# Minibinder design against a Kineococcus MarR family regulator

The target is a DNA-binding MarR family transcriptional regulator from Kineococcus.

Target sequence: MSTEDLAHDLRLVVGALSRSVNAQNTLSPIRSVVLGTLAREGAMTSSDLAARRRVRPQTMAVTVKELLGLGYLTTRAHPVDGRKVLLDLSPAGREAIAADRAGRVGRLADGLRAHVGAGDLAVLTDAVHVLAALAERLGGPLDEPLATVRPTPWDAPGDGSAARDD

Starting binder: MSEEFEKELEELLDVLDKMLNEALKEGDKEAKEKVKDTALYISMLQEGGYATPKLEEKVLNAKTPEEKLQLIIDYFNP

Here is the predicted structure of the unmutated complex.
Amino acid sequence: MSTEDLAHDLRLVVGALSRSVNAQNTLSPIRSVVLGTLAREGAMTSSDLAARRRVRPQTMAVTVKELLGLGYLTTRAHPVDGRKVLLDLSPAGREAIAADRAGRVGRLADGLRAHVGAGDLAVLTDAVHVLAALAERLGGPLDEPLATVRPTPWDAPGDGSAARDD
Amino acid sequence: MSEEFEKELEELLDVLDKMLNEALKEGDKEAKEKVKDTALYISMLQEGGYATPKLEEKVLNAKTPEEKLQLIIDYFNP
């Protein structure tokens, strides 16, 4: 099995899981992306959002207008060009994206509980830590630390004395 | 992603722009939401790494913009 084959399979599986988790959420896909981008990257203009997400300016403008109407965004004057408006999350917007993220986690957790046995959960936890390290090398720190701890390496000749050499 | 598929995605975005304008004029809230979400799906395909060769082939071989858009929608809503 080549590294290229593994990379192909990883892209395939990650894409499939992402689409399944994202298919039914409390926010529509585009609303989730806009609120999520502001949460991660801070305030920016509608034009900045459109460019960042590769969405046509009119589509972004319509989306921003809707989110403002829902009370999910706040505005303030751009510090350099007063004709431009900086967009940021309102408290309600922060709550909305947090609920959306919790729903995605819950959906995935339900799938894991229904279809993945305890031994395989340990394998997945180990794999997630490997992938997190890769993601950090490729794109910098994750938005938040992982909640799980990498399992004890039971398939290695490990005991308490080996850990002291670390 | 092939240059042919990249060009097709840009043409579909032009179709979606027209559909968005029509939905806004008619006050069709459901159509407006569908168009906006579909435009996001296309932007995700344009970022690279998210399209499979199978999807590219299906979209390029479909006969109408409507069929192409539905294939993309189905891809993101399995």

All structures here, and every verdict on whether an edit helps, hurts or spares binding, come from computation rather than measurement.

## Helices 1 and 2 against the target's Arg56 and Pro29

The first candidate is L13N, in binder helix 1, where Leu13 lies against target Arg56. Provided L13N is present, the binder's predicted hold on the target tightens, and this becomes the baseline. Asn13 rests on the same arginine, and binder Lys36 gains contact with target Thr63. The contacts do not clearly explain the gain.

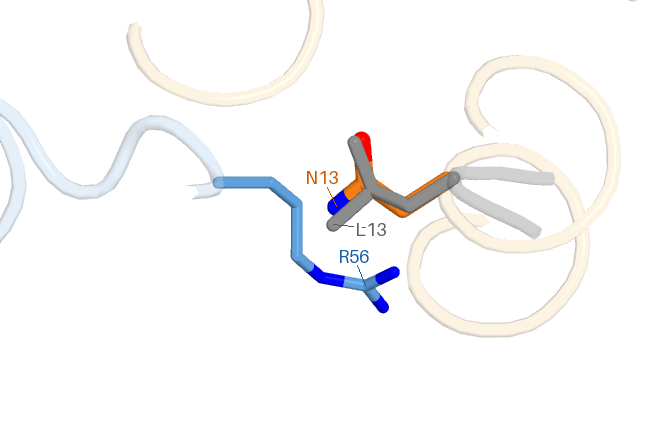
L13N beside target Arg56, with the old side chain in gray, the new one in orange and target residues in blue. The close-ups each come from a single predicted structure, whose polar contacts are dashed; the text follows the consensus of the predictions, so the two can differ.

A39D changes a helix 2 alanine that only grazes target Thr59. Predicted binding under A39D is severely impaired, and the edit is dropped. The complex has no reliable modelled arrangement. There is probably too little room or water here for a carboxylate.

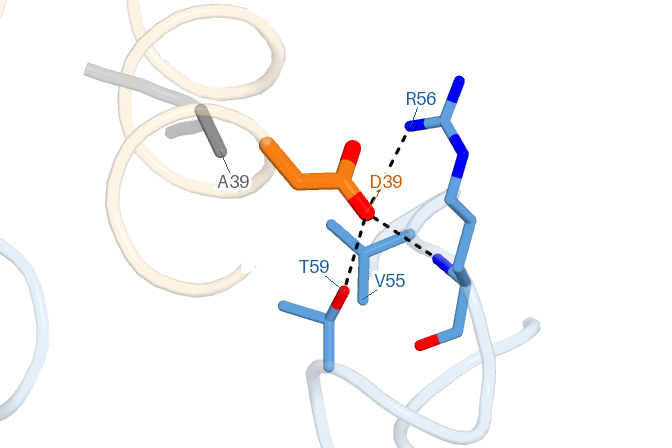
A39D with target Val55, Arg56 and Thr59.

Y41I replaces the helix 2 tyrosine that sits against target Pro29. With this edit, the binder is expected to end up binding far worse. Ile41 makes no lasting contact, and binder Lys36 and Asp37 both lose their interactions with target Ile30. Aromatic rings stack well on proline, and a shorter, branched side chain likely cannot reach it.

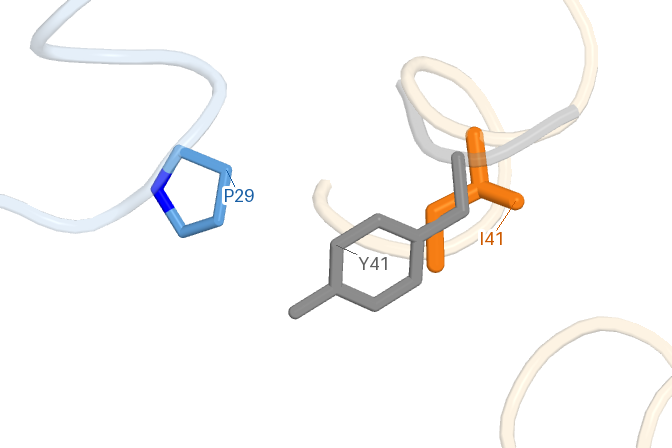
Y41I with target Pro29.

One turn earlier, D37S alters an aspartate that touches target Pro29 and hydrogen-bonds to the backbone of target Ile30. In the D37S variant, predicted recognition of the target is poorer than in the baseline. Ser37 keeps the proline contact but loses the hydrogen bond, and binder Lys36 slips off target Ile30 and Val62. The aspartate seems to cap the start of a target helix, where exposed backbone NH groups welcome a negative charge.

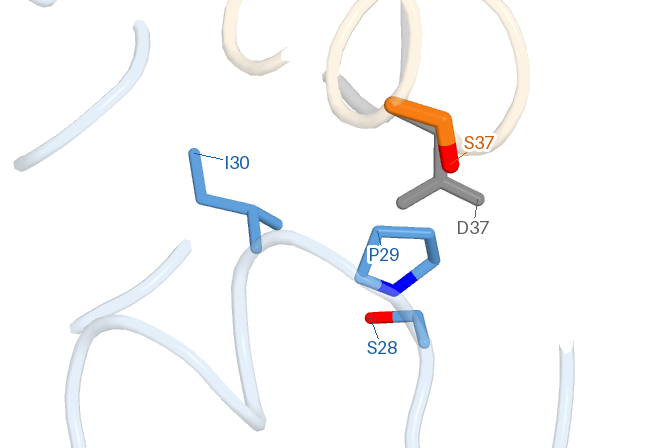
D37S with target Ser28, Pro29 and Ile30.

N13E changes the binder asparagine lying on target Arg56. With N13E present, the modelled grip holds about steady, and Asn13 stays. Glu13 forms a salt bridge to that arginine while binder Glu10 loses its own, so one ion pair apparently just replaces another.

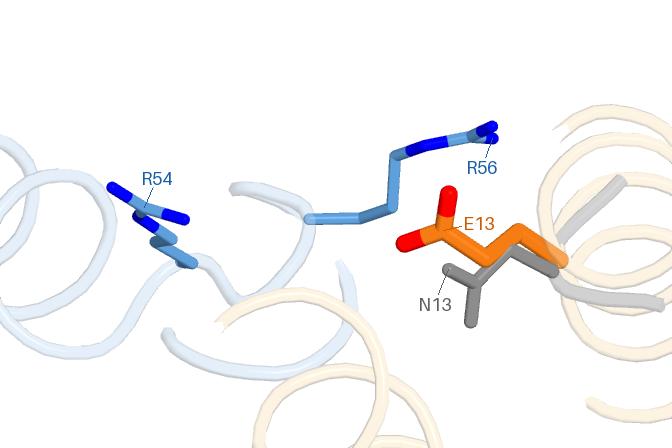
N13E with target Arg54 and Arg56.

E6W+D37Y replaces binder Glu6, which forms a salt bridge with target Arg54, and Asp37, the contact with target Pro29 and the Ile30 backbone. Computed binding under the pair is greatly impaired. No trustworthy placement of the binder emerges, and this candidate alone cannot say which edit is responsible.

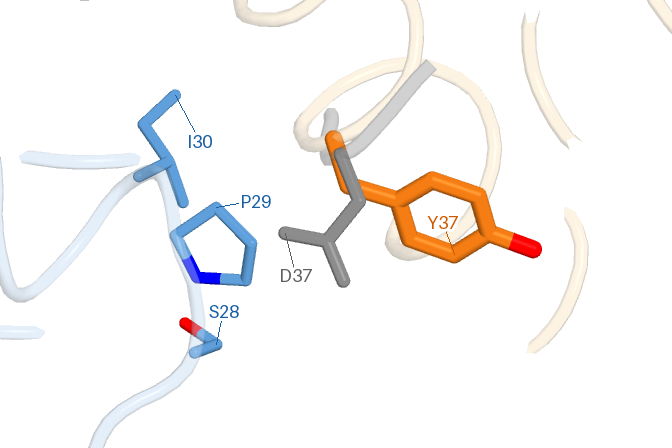
D37Y, from E6W+D37Y, with target Ser28, Pro29 and Ile30.

Next comes D37Y alone, at the same contact with target Pro29 and Ile30. Here the binder is predicted to bind far worse, again without a dependable complex. D37Y is therefore enough to account for the previous result, leaving the effect of E6W unknown. Tyrosine probably both forfeits the cap and crowds the site, which would explain why it costs more than serine.

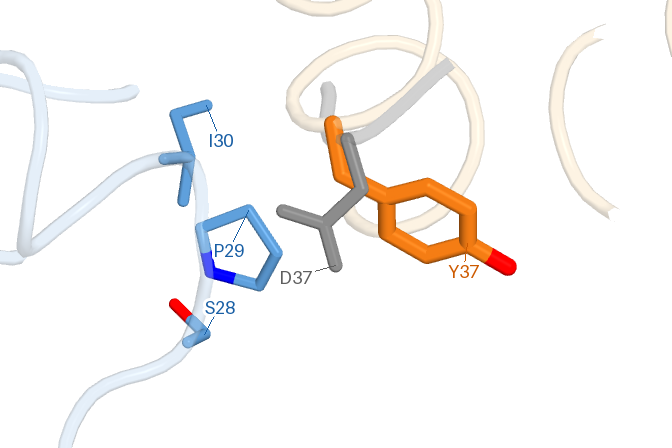
D37Y alone with target Ser28, Pro29 and Ile30.

E6Q+D14A neutralizes two helix 1 acids: Glu6, paired with target Arg54, and Asp14, paired with target Arg56. In this variant, predicted recognition is far poorer than in the baseline. The binder's position becomes uncertain. The arginine-rich target loop likely needs these countercharges, although neither edit is tested separately.

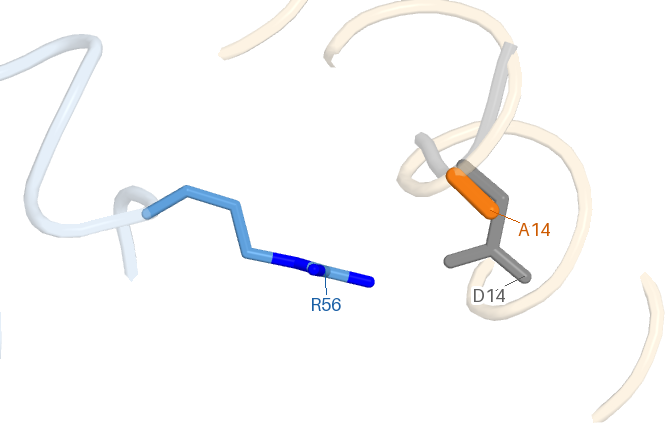
D14A, from E6Q+D14A, with target Arg56.

## The binder loop and helix 4 against the target's Arg11 to Arg19

G49F adds a side chain to a loop glycine that has no stable target contact in the baseline. Provided G49F is present, the hold is expected to tighten, and the baseline now carries L13N+G49F. Phe49 lies against target Arg11 and Val14, with a backbone hydrogen bond to that arginine. Binder Gly48 also bonds to target Arg11, and binder Tyr50 gains contacts with target Gly15 and Ser18. The ring plausibly covers a vacant nonpolar patch and steadies the loop.

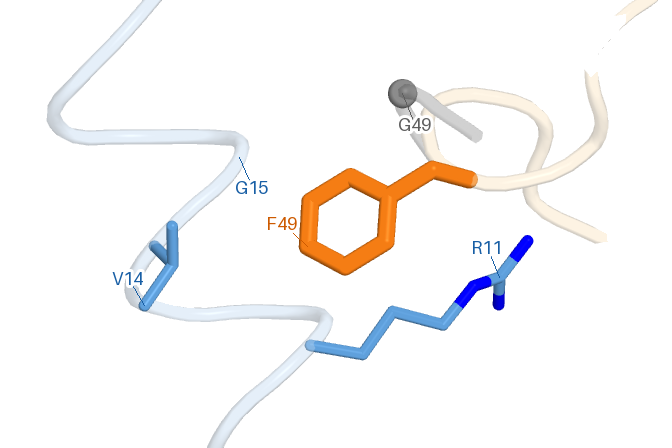
G49F with target Arg11, Val14 and Gly15.

E10Q+F49Y edits binder Glu10, a salt-bridge partner of target Arg56, and Phe49, which covers target Arg11 and Val14. Predicted binding under the pair is impaired, so neither is kept. Tyr49 reproduces the phenylalanine's contacts, whereas Gln10 only brushes target Arg56. The lost charge is the likelier cause, but a cost from the added hydroxyl cannot be excluded.

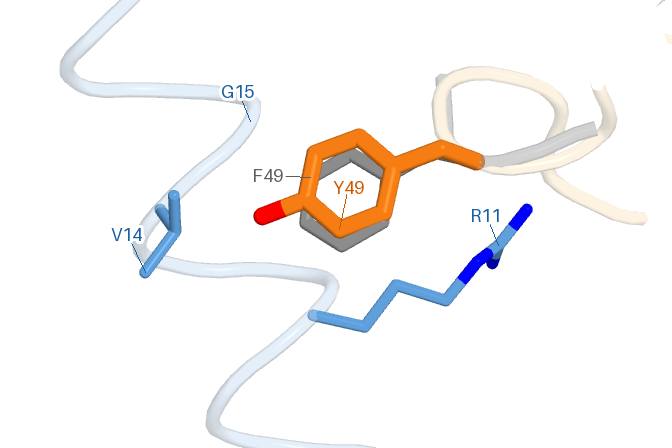
F49Y, from E10Q+F49Y, with target Arg11, Val14 and Gly15.

L40A+Y50F trims two binder residues. Leu40 contacts target Pro29, Ile30 and Val33, while Tyr50 lies along target Gly15, Ser18 and Arg19, hydrogen-bonding to the serine. With these edits, the binder ends up binding better in the prediction, and both join the baseline.

Ala40 retains target Pro29 and Ile30, and Phe50 retains target Ser18 and Arg19 without the hydrogen bond. Binder Glu10 gains a salt bridge to target Arg54 and a backbone hydrogen bond with target Arg56, and binder Ser43 bonds to target Arg53. Salt bridges from binder Asp17 to target Arg56 and from binder Glu33 to target Arg31 disappear. The binder may be settling into a better fit, though neither edit can be credited alone.

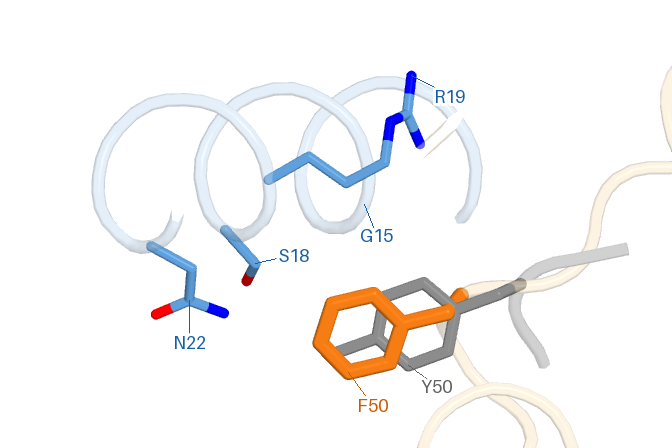
Y50F, from L40A+Y50F, with target Gly15, Ser18, Arg19 and Asn22.

Y75D replaces a helix 4 tyrosine that leans on target Arg19 and hydrogen-bonds to it through both backbone and side chain. In the Y75D variant, computed recognition is about equal to the baseline's, and Tyr75 stays. Asp75 forms a salt bridge with the same arginine, which apparently compensates for the lost contacts.

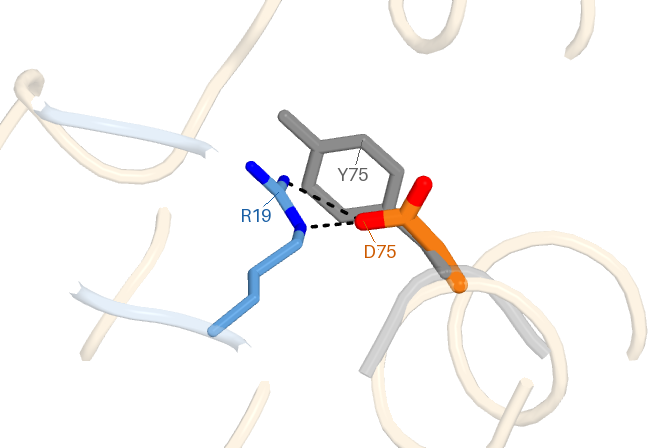
Y75D with target Arg19.

## Helices 1 and 2 around the target's Arg56, Ile30 and Val62

N13W puts a large ring in place of the binder asparagine on target Arg56. With it present, the predicted hold stays much the same, and the edit is not adopted. Trp13 touches target Val55 as well as Arg56, and binder Asp17 regains its salt bridge. However, binder Ser43 loses a hydrogen bond to target Arg53, and binder Met44 leaves target Val33, so gains and losses may cancel. Since asparagine, glutamate and tryptophan fare alike, polarity alone cannot explain the earlier gain over leucine.

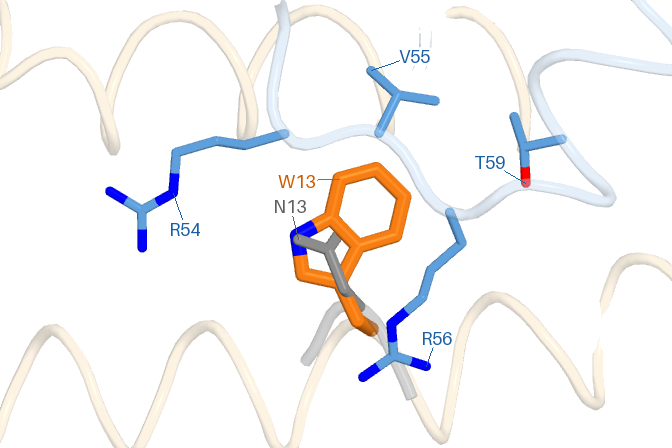
N13W with target Arg54, Val55, Arg56 and Thr59.

A40Q+F50N places amides at binder Ala40, which touches target Pro29 and Ile30, and Phe50, which rests on target Ser18 and Arg19. Modelled binding under the pair is impaired. Gln40 reaches target Val33, but Asn50 only skims target Gly15 and Arg19. The links from binder Glu10 to target Arg54 and from binder Ser43 to target Arg53 that came with L40A+Y50F are lost. Added bulk at 40, the missing ring at 50, or both could be responsible.

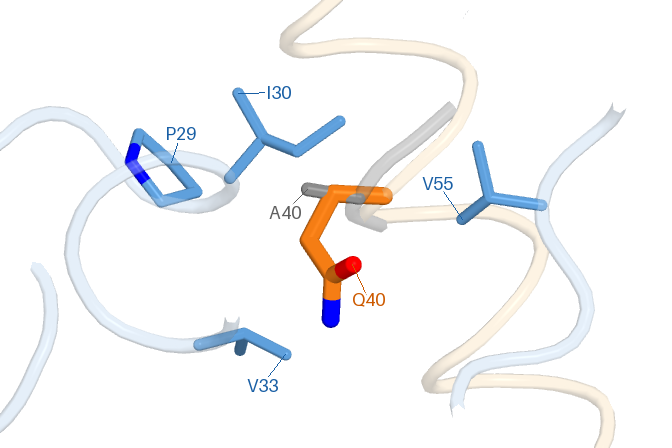
A40Q, from A40Q+F50N, with target Pro29, Ile30, Val33 and Val55.

K32L swaps the helix 2 lysine that lies against target Val62. With K32L, the binder is expected to bind about as well as before, and Lys32 stays. Leucine makes the same contact, suggesting that the lysine's hydrocarbon stem serves this spot and its charge matters little.

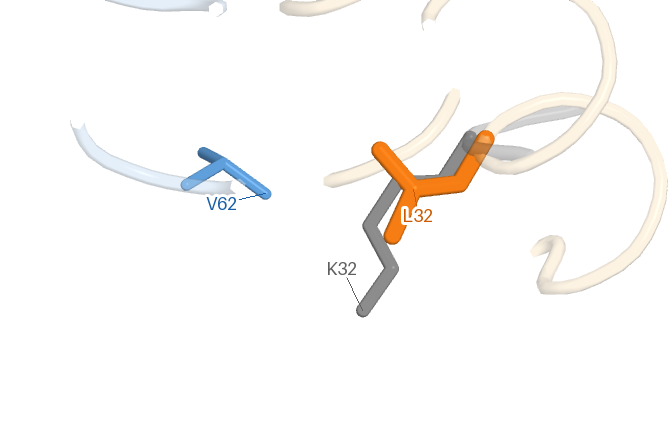
K32L with target Val62.

A40D introduces an acid where the binder's alanine meets target Pro29 and Ile30. In this variant, predicted recognition is far poorer than in the baseline. Asp40 touches only the isoleucine, and the same links to target Arg54 and Arg53 are lost. New salt bridges elsewhere do not make up for what is probably a charge stripped of water against a nonpolar patch.

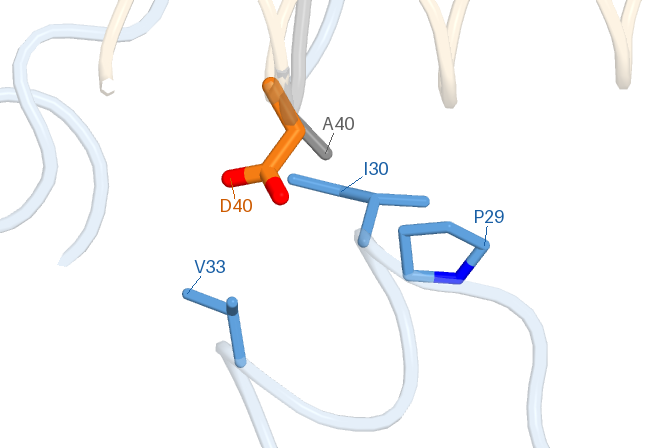
A40D with target Pro29, Ile30 and Val33.

V35A shortens a helix 2 valine with no regular target contact. With V35A present, the computed hold is essentially unchanged, and Val35 is retained. Ala35 also stays clear of the target, and the shifts elsewhere, such as binder Lys32 leaving target Val62, appear inconsequential.

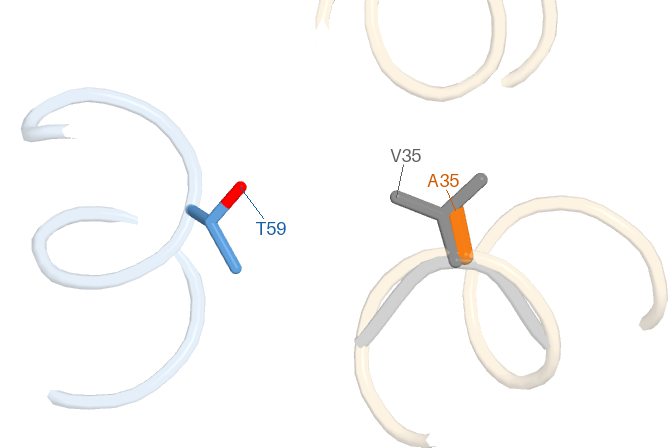
V35A with target Thr59.

A40Y sets an aromatic ring in place of the binder alanine facing target Pro29 and Ile30. Predicted binding under A40Y is impaired, and the edit is dropped. Tyr40 adds contact with target Val33, yet binder Glu10 and Ser43 lose the bonds gained with L40A+Y50F. Every larger residue tried at 40 reaches or approaches this patch without those added bonds to target Arg54 and Arg53, suggesting that bulk here shifts the binder out of its preferred seat.

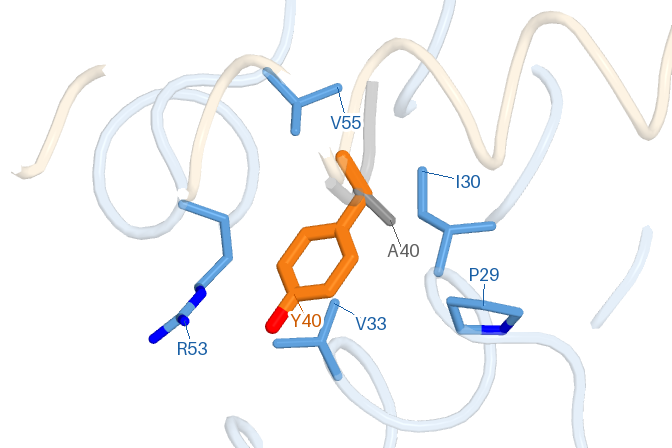
A40Y with target Pro29, Ile30, Val33, Arg53 and Val55.

## The whole interface

The best design carries L13N+L40A+G49F+Y50F. It is predicted to bind far better than the starting binder, with a confidently modelled interface.

Final binder: MSEEFEKELEELNDVLDKMLNEALKEGDKEAKEKVKDTAAYISMLQEGFFATPKLEEKVLNAKTPEEKLQLIIDYFNP

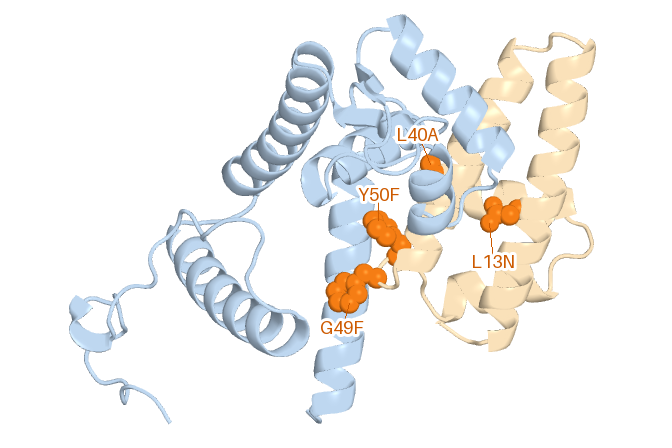
The final complex, with the target in pale blue, the binder in pale orange and side chains that differ from the start as orange spheres.

The predictions favor acids at binder positions 6, 10 and 14, facing target Arg54 and Arg56, although the evidence comes from paired edits. Around target Pro29 and Ile30, they favor aspartate at binder 37 for the backbone hydrogen bond, a small nonpolar residue at 40 and tyrosine at 41. Along the target helix from Arg11 to Arg19, they favor phenylalanine at binder 49 and, less certainly, at 50.

Binder positions 13, 32, 35 and 75 accept alternatives at little predicted cost, though asparagine outperforms leucine at 13. The changes to avoid are aspartate at 39 or 40, bulk at 37 or 40, removing the side-chain charge at 37 or the ring at 41, and neutralizing the helix 1 acids that face the target's arginines.